# Fitting a nanobody to the helices of HPr

How does a binder grip a surface where greasy side chains sit right beside hydroxyls, charges and exposed backbone? Covering the former is rewarding, but burying the latter without a partner is costly. This site on the phosphocarrier protein HPr, from Bacillales, posed that problem across two helices and a strand.

Target sequence: MKEQSVIVQLESGLHARPASEFVSAAQRFSSKISLQVGDKTVDGKSILGILSLAVAKGTQVVVQADGQDEEEAVRALTSILASAQ

Starting nanobody: QVQLVESGGGLVQPGGSLRLSCAASGFTFSSNIMGWFRQDPGKEREFVAALDSSGRYAAYADSVKGRFTISRDNAKNTLYLQMNNPKPEDTAVYYCARLRFDPDSPEGLYPDYWGQGTQVTVSS

Structure prediction before any mutation:
Amino acid sequence: MKEQSVIVQLESGLHARPASEFVSAAQRFSSKISLQVGDKTVDGKSILGILSLAVAKGTQVVVQADGQDEEEAVRALTSILASAQ
Amino acid sequence: QVQLVESGGGLVQPGGSLRLSCAASGFTFSSNIMGWFRQDPGKEREFVAALDSSGRYAAYADSVKGRFTISRDNAKNTLYLQMNNPKPEDTAVYYCARLRFDPDSPEGLYPDYWGQGTQVTVSS
């Protein structure tokens, strides 16, 4: 398992389109993907889960991946969250 | 043609239980997020619960957390709402809805099809 903390730089956080893009990216990896904010952890491949976190710009999140492609997954997904879009 | 048919409503006493069902047809049920909403007369429909296509992730309105459980049987194309310990405030028409995610809309996730509703009355 790999994990990495990141501060969300997306202007709209993980709302609507950024949430869709994150979920789509996560679904391409074979690893189990999780996103944690405080006490809450959700499946990173679930649009319902991601939207329920209500992540805003500036929120610290932990991206977790467990599987054969876990290192690539953590790197790719944290890069999405850290992008200034 | 999408159809959602609710059943199982009726009169229930506070502290009792009731299970609502929603039979779905006309679309691939197992690929869709589903939800329950409820409405008092003269008010907008309010969110009660939603469930992922897989049945693994549920979201609940705060007012029903710990008392209601949403579930689904994808082999039977059926969505359920188990209502435990209902309160008079839970009296409403309950609607099954299919939820659509649109990344270009401000809300993102919204109901695009509704059932006809089933009345639940919690006696005082």

All structures were computed, and whether a replacement strengthened, weakened or preserved binding was likewise calculated rather than measured. Numbering runs sequentially along each chain, without an antibody scheme. Every replacement was in the nanobody, and each mutant was built on and compared with the best design so far, called the template.

## CDR2 and the surroundings of Leu48

The first mutant carried Ala50→Thr, at a CDR2 residue that packed against HPr's Leu48. Our model suggested that this hindered recognition. No reliable pose emerged, perhaps because a branched, polar side chain fitted poorly where a methyl group had met the leucine.

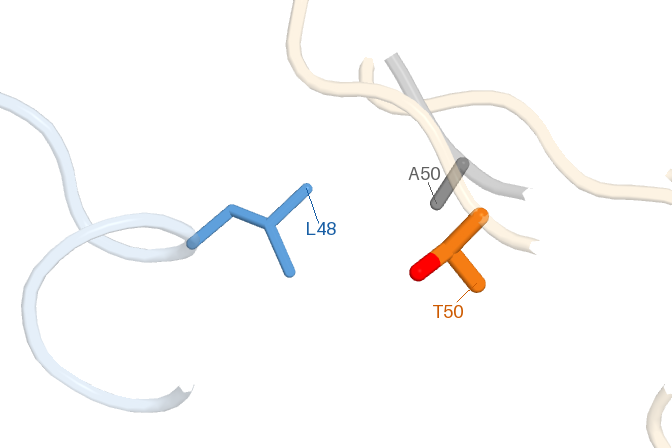
Ala50→Thr beside HPr's Leu48, with the old side chain gray, the new one orange and target residues blue. Each close-up shows one of several predicted models, with close polar atoms joined by dashes; the discussion ignores those that don't recur across predictions.

Next came Ala50→Ile, Asp52→Gln and Tyr57→Ser together. Besides Ala50's contact, Asp52 hydrogen-bonded to HPr's Ser46 and touched Leu48, while Tyr57 lay against Val42 and Asp43, bonding to the latter's backbone. Predicted binding moved downward. The pose was uncertain, and the blame could not be divided.

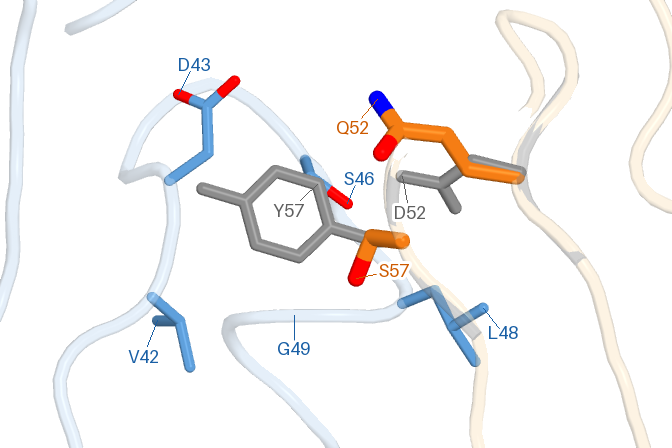
Tyr57→Ser and Asp52→Gln near HPr's Val42, Asp43, Ser46 and Leu48.

Tyr57→Val was then combined with Phe101→Tyr and Pro103→Lys in CDR3. Phe101 covered HPr's Ala16, Ser20, Ile47 and Leu51; Pro103 touched Arg17 and Ser20, with a backbone hydrogen bond to Arg17. Computed binding strength seemed lower than the template's, with no dependable pose. Placing lysine near the target's arginine was one possible cost.

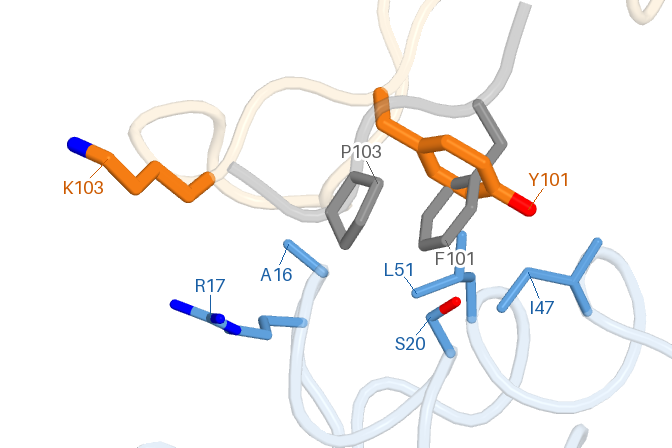
Phe101→Tyr and Pro103→Lys near HPr's Arg17, Ser20, Ile47 and Leu51.

Asp52→Ile changed only the residue bonded to HPr's Ser46. The complex was predicted to hold less tightly, and its geometry was unsettled. Isoleucine cannot accept a side-chain hydrogen bond, so the serine probably lost its partner.

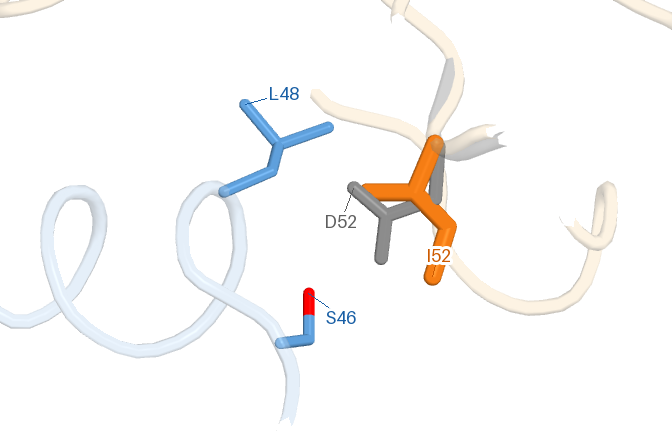
Asp52→Ile beside HPr's Ser46 and Leu48.

Leu51→Phe, Ala59→Ser and Leu109→Ala altered nanobody residues that only grazed HPr's Leu48, with Leu109 also brushing the target's own Leu51. The model suggested poorer recognition and could not place the binder reliably. Such faint contacts did not explain the loss, and the starting design remained the template.

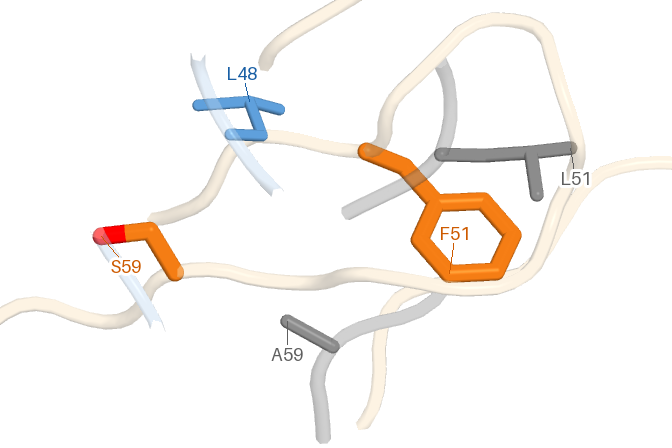
The nanobody's Leu51→Phe and Ala59→Ser near HPr's Leu48.

## CDR3 and the Ser20 helix

Asp102→Gly removed a side chain with no lasting target contact. Per the model, binding moved upward, making this the new template. The backbone of Gly102 hydrogen-bonded to HPr's Ser20. Phe101 shifted from Ala16 and Leu51 toward Val23, and Pro103 traded packing on Arg17 for another backbone bond to it. Glycine's flexibility may have let the loop resettle.

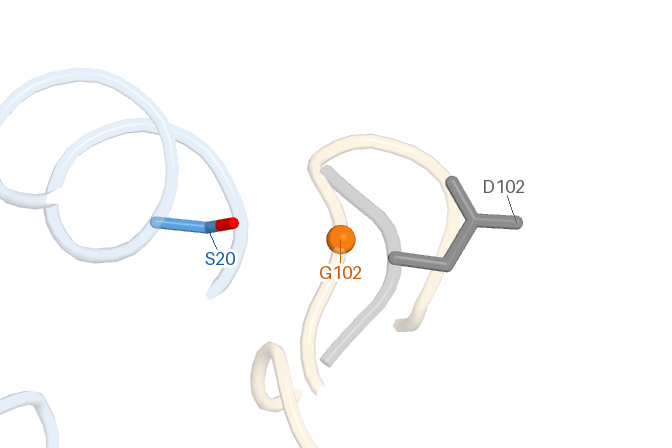
Asp102→Gly beside HPr's Ser20.

Phe101→Leu exchanged the ring that now rested on HPr's Val23 and Gln27. Predicted binding strength was higher, and the replacement was kept. Leu101 packed on Val23 and Ile47, and Pro103 regained its packing on Arg17, although Gly102's bond to Ser20 disappeared. A smaller aliphatic group plausibly nestled better between the hydrophobic residues of the two helices.

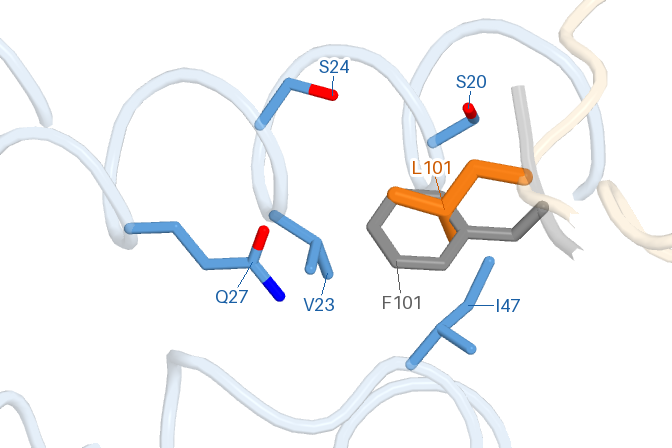
Phe101→Leu among HPr's Ser20, Val23, Gln27 and Ile47.

## Position 57 and the strand

Tyr57→Thr shortened a side chain that in this template spanned HPr's Val42, Asp43, Ser46, Leu48 and Gly49 and bonded to the Asp43 backbone. The modelled complex held far less tightly and lacked a trustworthy pose. Threonine kept a hydroxyl but presumably had neither the reach nor the flat face of a ring.

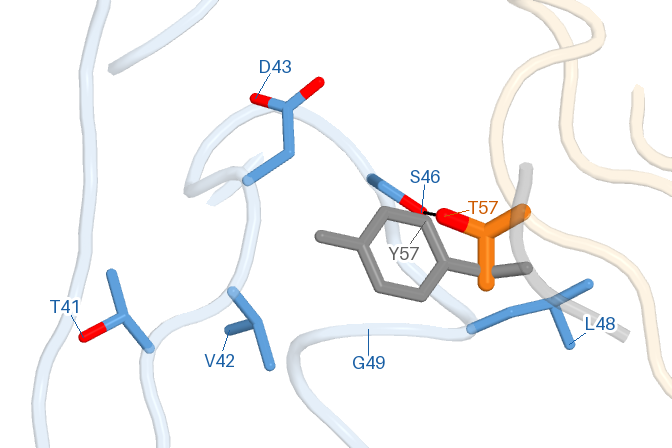
Tyr57→Thr near HPr's Val42, Asp43, Leu48 and Gly49.

Tyr57→Met came with Pro103→Thr and Pro106→Ala, at prolines that respectively packed on HPr's Arg17 and skimmed Ala16. Our model suggested that recognition suffered greatly, and it found no convincing arrangement. Losing the ring's hydrogen bond or loosening CDR3 could each have contributed.

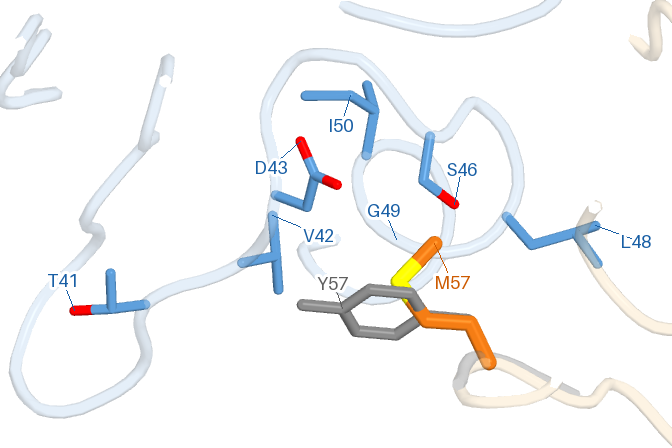
Tyr57→Met near HPr's Val42, Asp43, Ser46 and Leu48.

## The Ala16 pocket and the polar contacts on either side

Gly108→Asn added a side chain where glycine had only brushed HPr's Ala16, Ser20 and Ile47. Computed binding moved neither up nor down to any real extent, so the template stayed. Asn108 bonded to Ser20 and the Ala16 backbone and packed on Ala16, Ile47 and Leu51, while Leu101 reached Ser20. However, Arg17 lost Pro103's packing and its salt bridge to the nanobody's Asp104, which may have cancelled the gains.

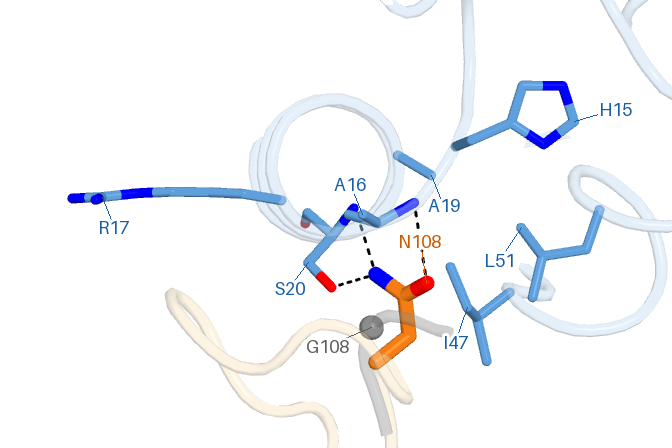
Gly108→Asn among HPr's Ala16, Ser20, Ile47 and Leu51.

Leu51→Pro, Asp52→Pro and Gly102→Thr replaced the nanobody's Ser46 partner and residues lightly touching HPr's Leu48 and Ser20. Predicted binding strength was far lower, and the pose doubtful. Consecutive prolines may have distorted CDR2 as well as removing the hydrogen bond.

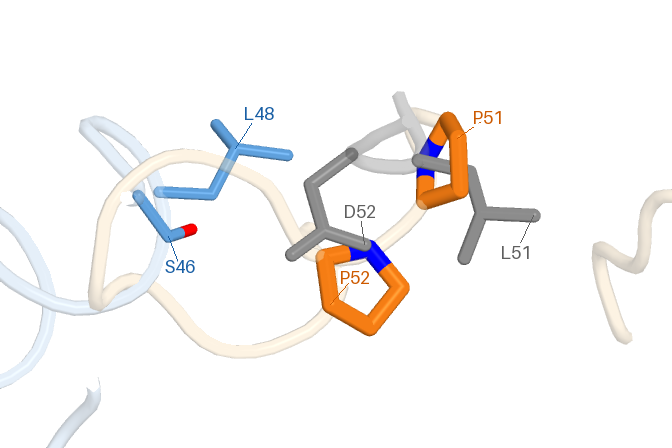
The nanobody's Asp52→Pro and Leu51→Pro near HPr's Ser46 and Leu48.

Asp52→Asn, Tyr57→Arg and Pro106→Val changed the residues facing HPr's Ser46, strand and Ala16, respectively. This complex was expected to hold far less tightly, and no firm pose appeared. Asparagine can still hydrogen-bond, but its effect could not be separated from the loss of the ring or proline.

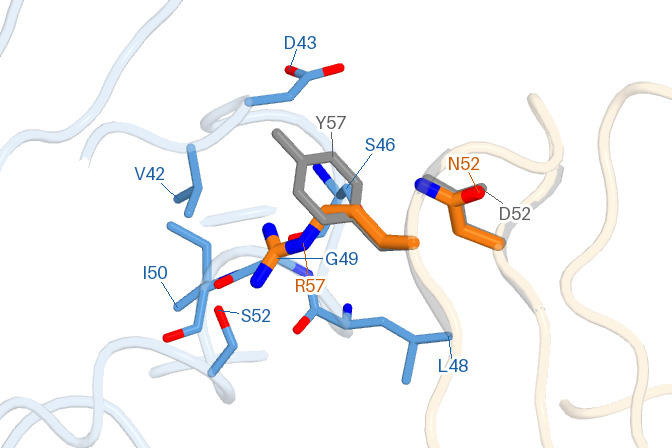
Tyr57→Arg and Asp52→Asn near HPr's Val42, Asp43 and Ser46.

Gly108→Pro revisited the glycine lying loosely by HPr's Ala16, Ser20 and Ile47. The model suggested essentially unchanged recognition, and the replacement was not kept. Pro108 packed on Ala16, Ile47 and Leu51 and bonded through its backbone to Ser20, while Leu101 gained Ser24. Pro103 again left Arg17, so filling this pocket apparently involved a trade.

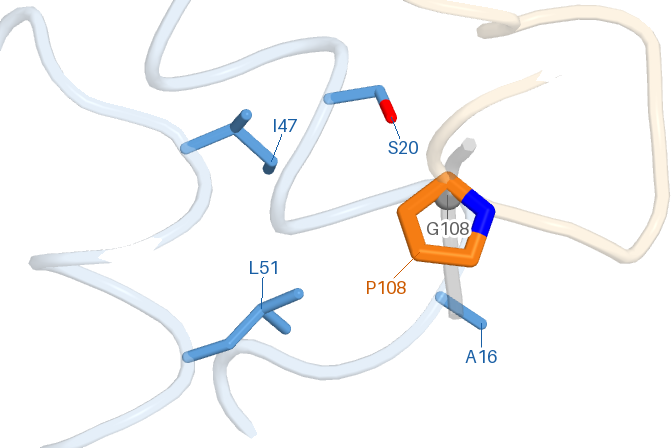
Gly108→Pro among HPr's Ala16, Ser20, Ile47 and Leu51.

Asp52→Asn, Asp104→Arg and Leu109→Lys altered the bond to HPr's Ser46, the salt bridge to Arg17 and packing on Ile47. Per the model, binding dropped sharply, leaving no credible pose. Arginine facing arginine and lysine facing isoleucine were both plausible liabilities.

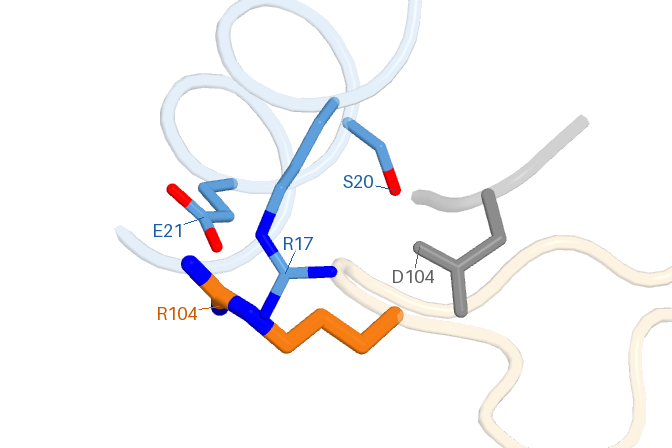
Asp104→Arg near HPr's Arg17, Ser20 and Glu21.

Pro103→Phe, Ser105→Thr and Gly108→Asn came together. The proline packed on HPr's Arg17, the serine grazed Ala16, and the glycine bordered the pocket. Predicted binding strength was far higher, and all three entered the template.

Phe103 stretched across Arg17, Ser20, Glu21 and Ser24, while Asn108 repeated its earlier contacts and Thr105 made no stable ones. Leu101 added Ser20 and Ser24, Gly102 bonded to Ser20 again, and Leu109 left Ile47. Since Asn108 alone had been neutral, the ring may have supplied the Arg17 coverage that mutant lacked, though it was never tested separately.

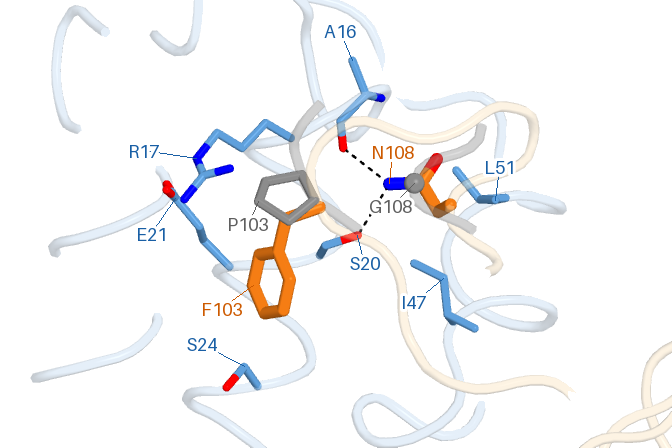
Gly108→Asn and Pro103→Phe near HPr's Ala16, Arg17, Ser20, Glu21 and Ser24.

## The strand and its neighbors

Ile33→Met in CDR1 joined Tyr57→Ile and Ala59→Phe. Ile33 skimmed HPr's Ile47 and Leu48, Ala59 skimmed Leu48, and Tyr57 still reached the strand. The modelled complex held far less tightly and had no well-defined geometry. Losing the ring's hydrogen bond or crowding Leu48 might have been responsible.

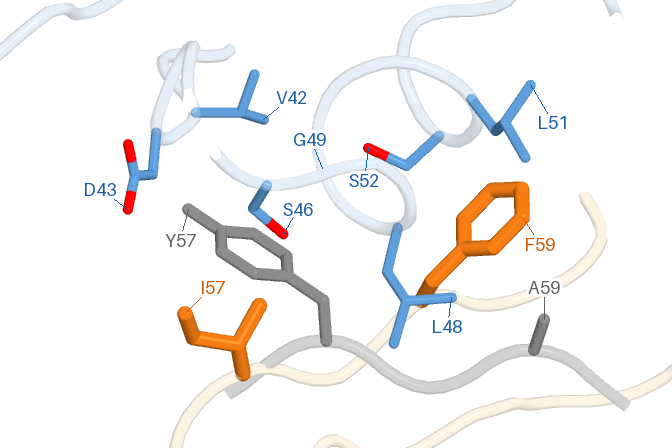
Tyr57→Ile and Ala59→Phe near HPr's Val42, Asp43 and Leu48.

Tyr57→His changed the same strand contact, alongside Arg100→Leu and Tyr110→Ala at positions with no persistent target contact. Our model suggested enhanced recognition, and all three were kept. His57 retained the bond to the Asp43 backbone and packed on Val42, Leu48 and Gly49. The nanobody's Arg56 gained a bond to the Thr41 backbone, Ala50 packed on Leu48, and Asp52 packed on Ser46. A smaller hydrogen-bonding ring may have let CDR2 settle, but Leu100 and Ala110, though still without steady contacts, could have helped indirectly.

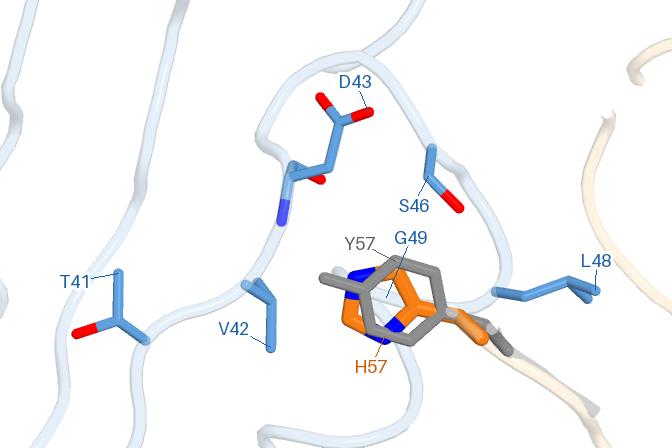
Tyr57→His near HPr's Thr41, Val42, Asp43, Leu48 and Gly49.

That mutant was the best overall, with a confidently modelled interface and far better predicted binding than the start. It carried Tyr57→His, Arg100→Leu, Phe101→Leu, Asp102→Gly, Pro103→Phe, Ser105→Thr, Gly108→Asn and Tyr110→Ala.

Final nanobody: QVQLVESGGGLVQPGGSLRLSCAASGFTFSSNIMGWFRQDPGKEREFVAALDSSGRHAAYADSVKGRFTISRDNAKNTLYLQMNNPKPEDTAVYYCARLLLGFDTPENLAPDYWGQGTQVTVSS

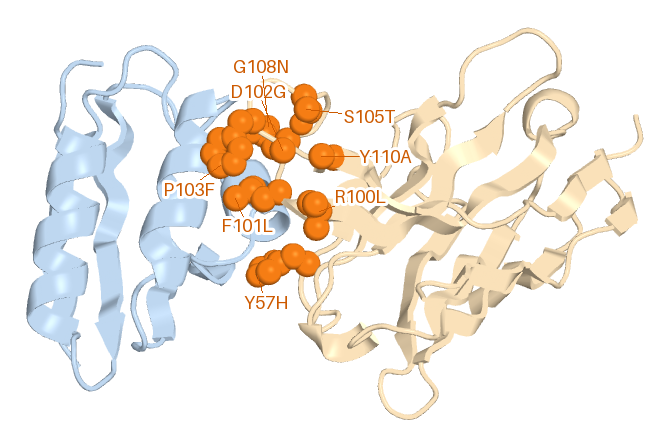
The final complex, with HPr pale blue, the nanobody pale orange and side chains differing from the start as orange spheres.

## What HPr asks of a binder

In CDR2, the predictions favored a small Ala50 against HPr's Leu48, Asp52 paired with Ser46, and a hydrogen-bonding ring at 57, histidine or tyrosine, reaching the Asp43 backbone. Arg56 extended that grip along the strand.

In CDR3, they favored aliphatic Leu101 between HPr's Val23 and Ile47, and flexible Gly102 beside Ser20. The best combination also laid aromatic Phe103 along the helix, kept acidic Asp104 at Arg17, and tucked Asn108's amide by Ala16 and Ser20.

The predictions argued against enlarging position 50, replacing Asp52 or giving up the ring at 57. Positive charges near HPr's Arg17 or Ile47 and prolines in CDR2 also fared poorly, though only in combined mutants. Extra contacts alone were not enough, as filling the Ala16 pocket brought no predicted gain when the hold on Arg17 slipped.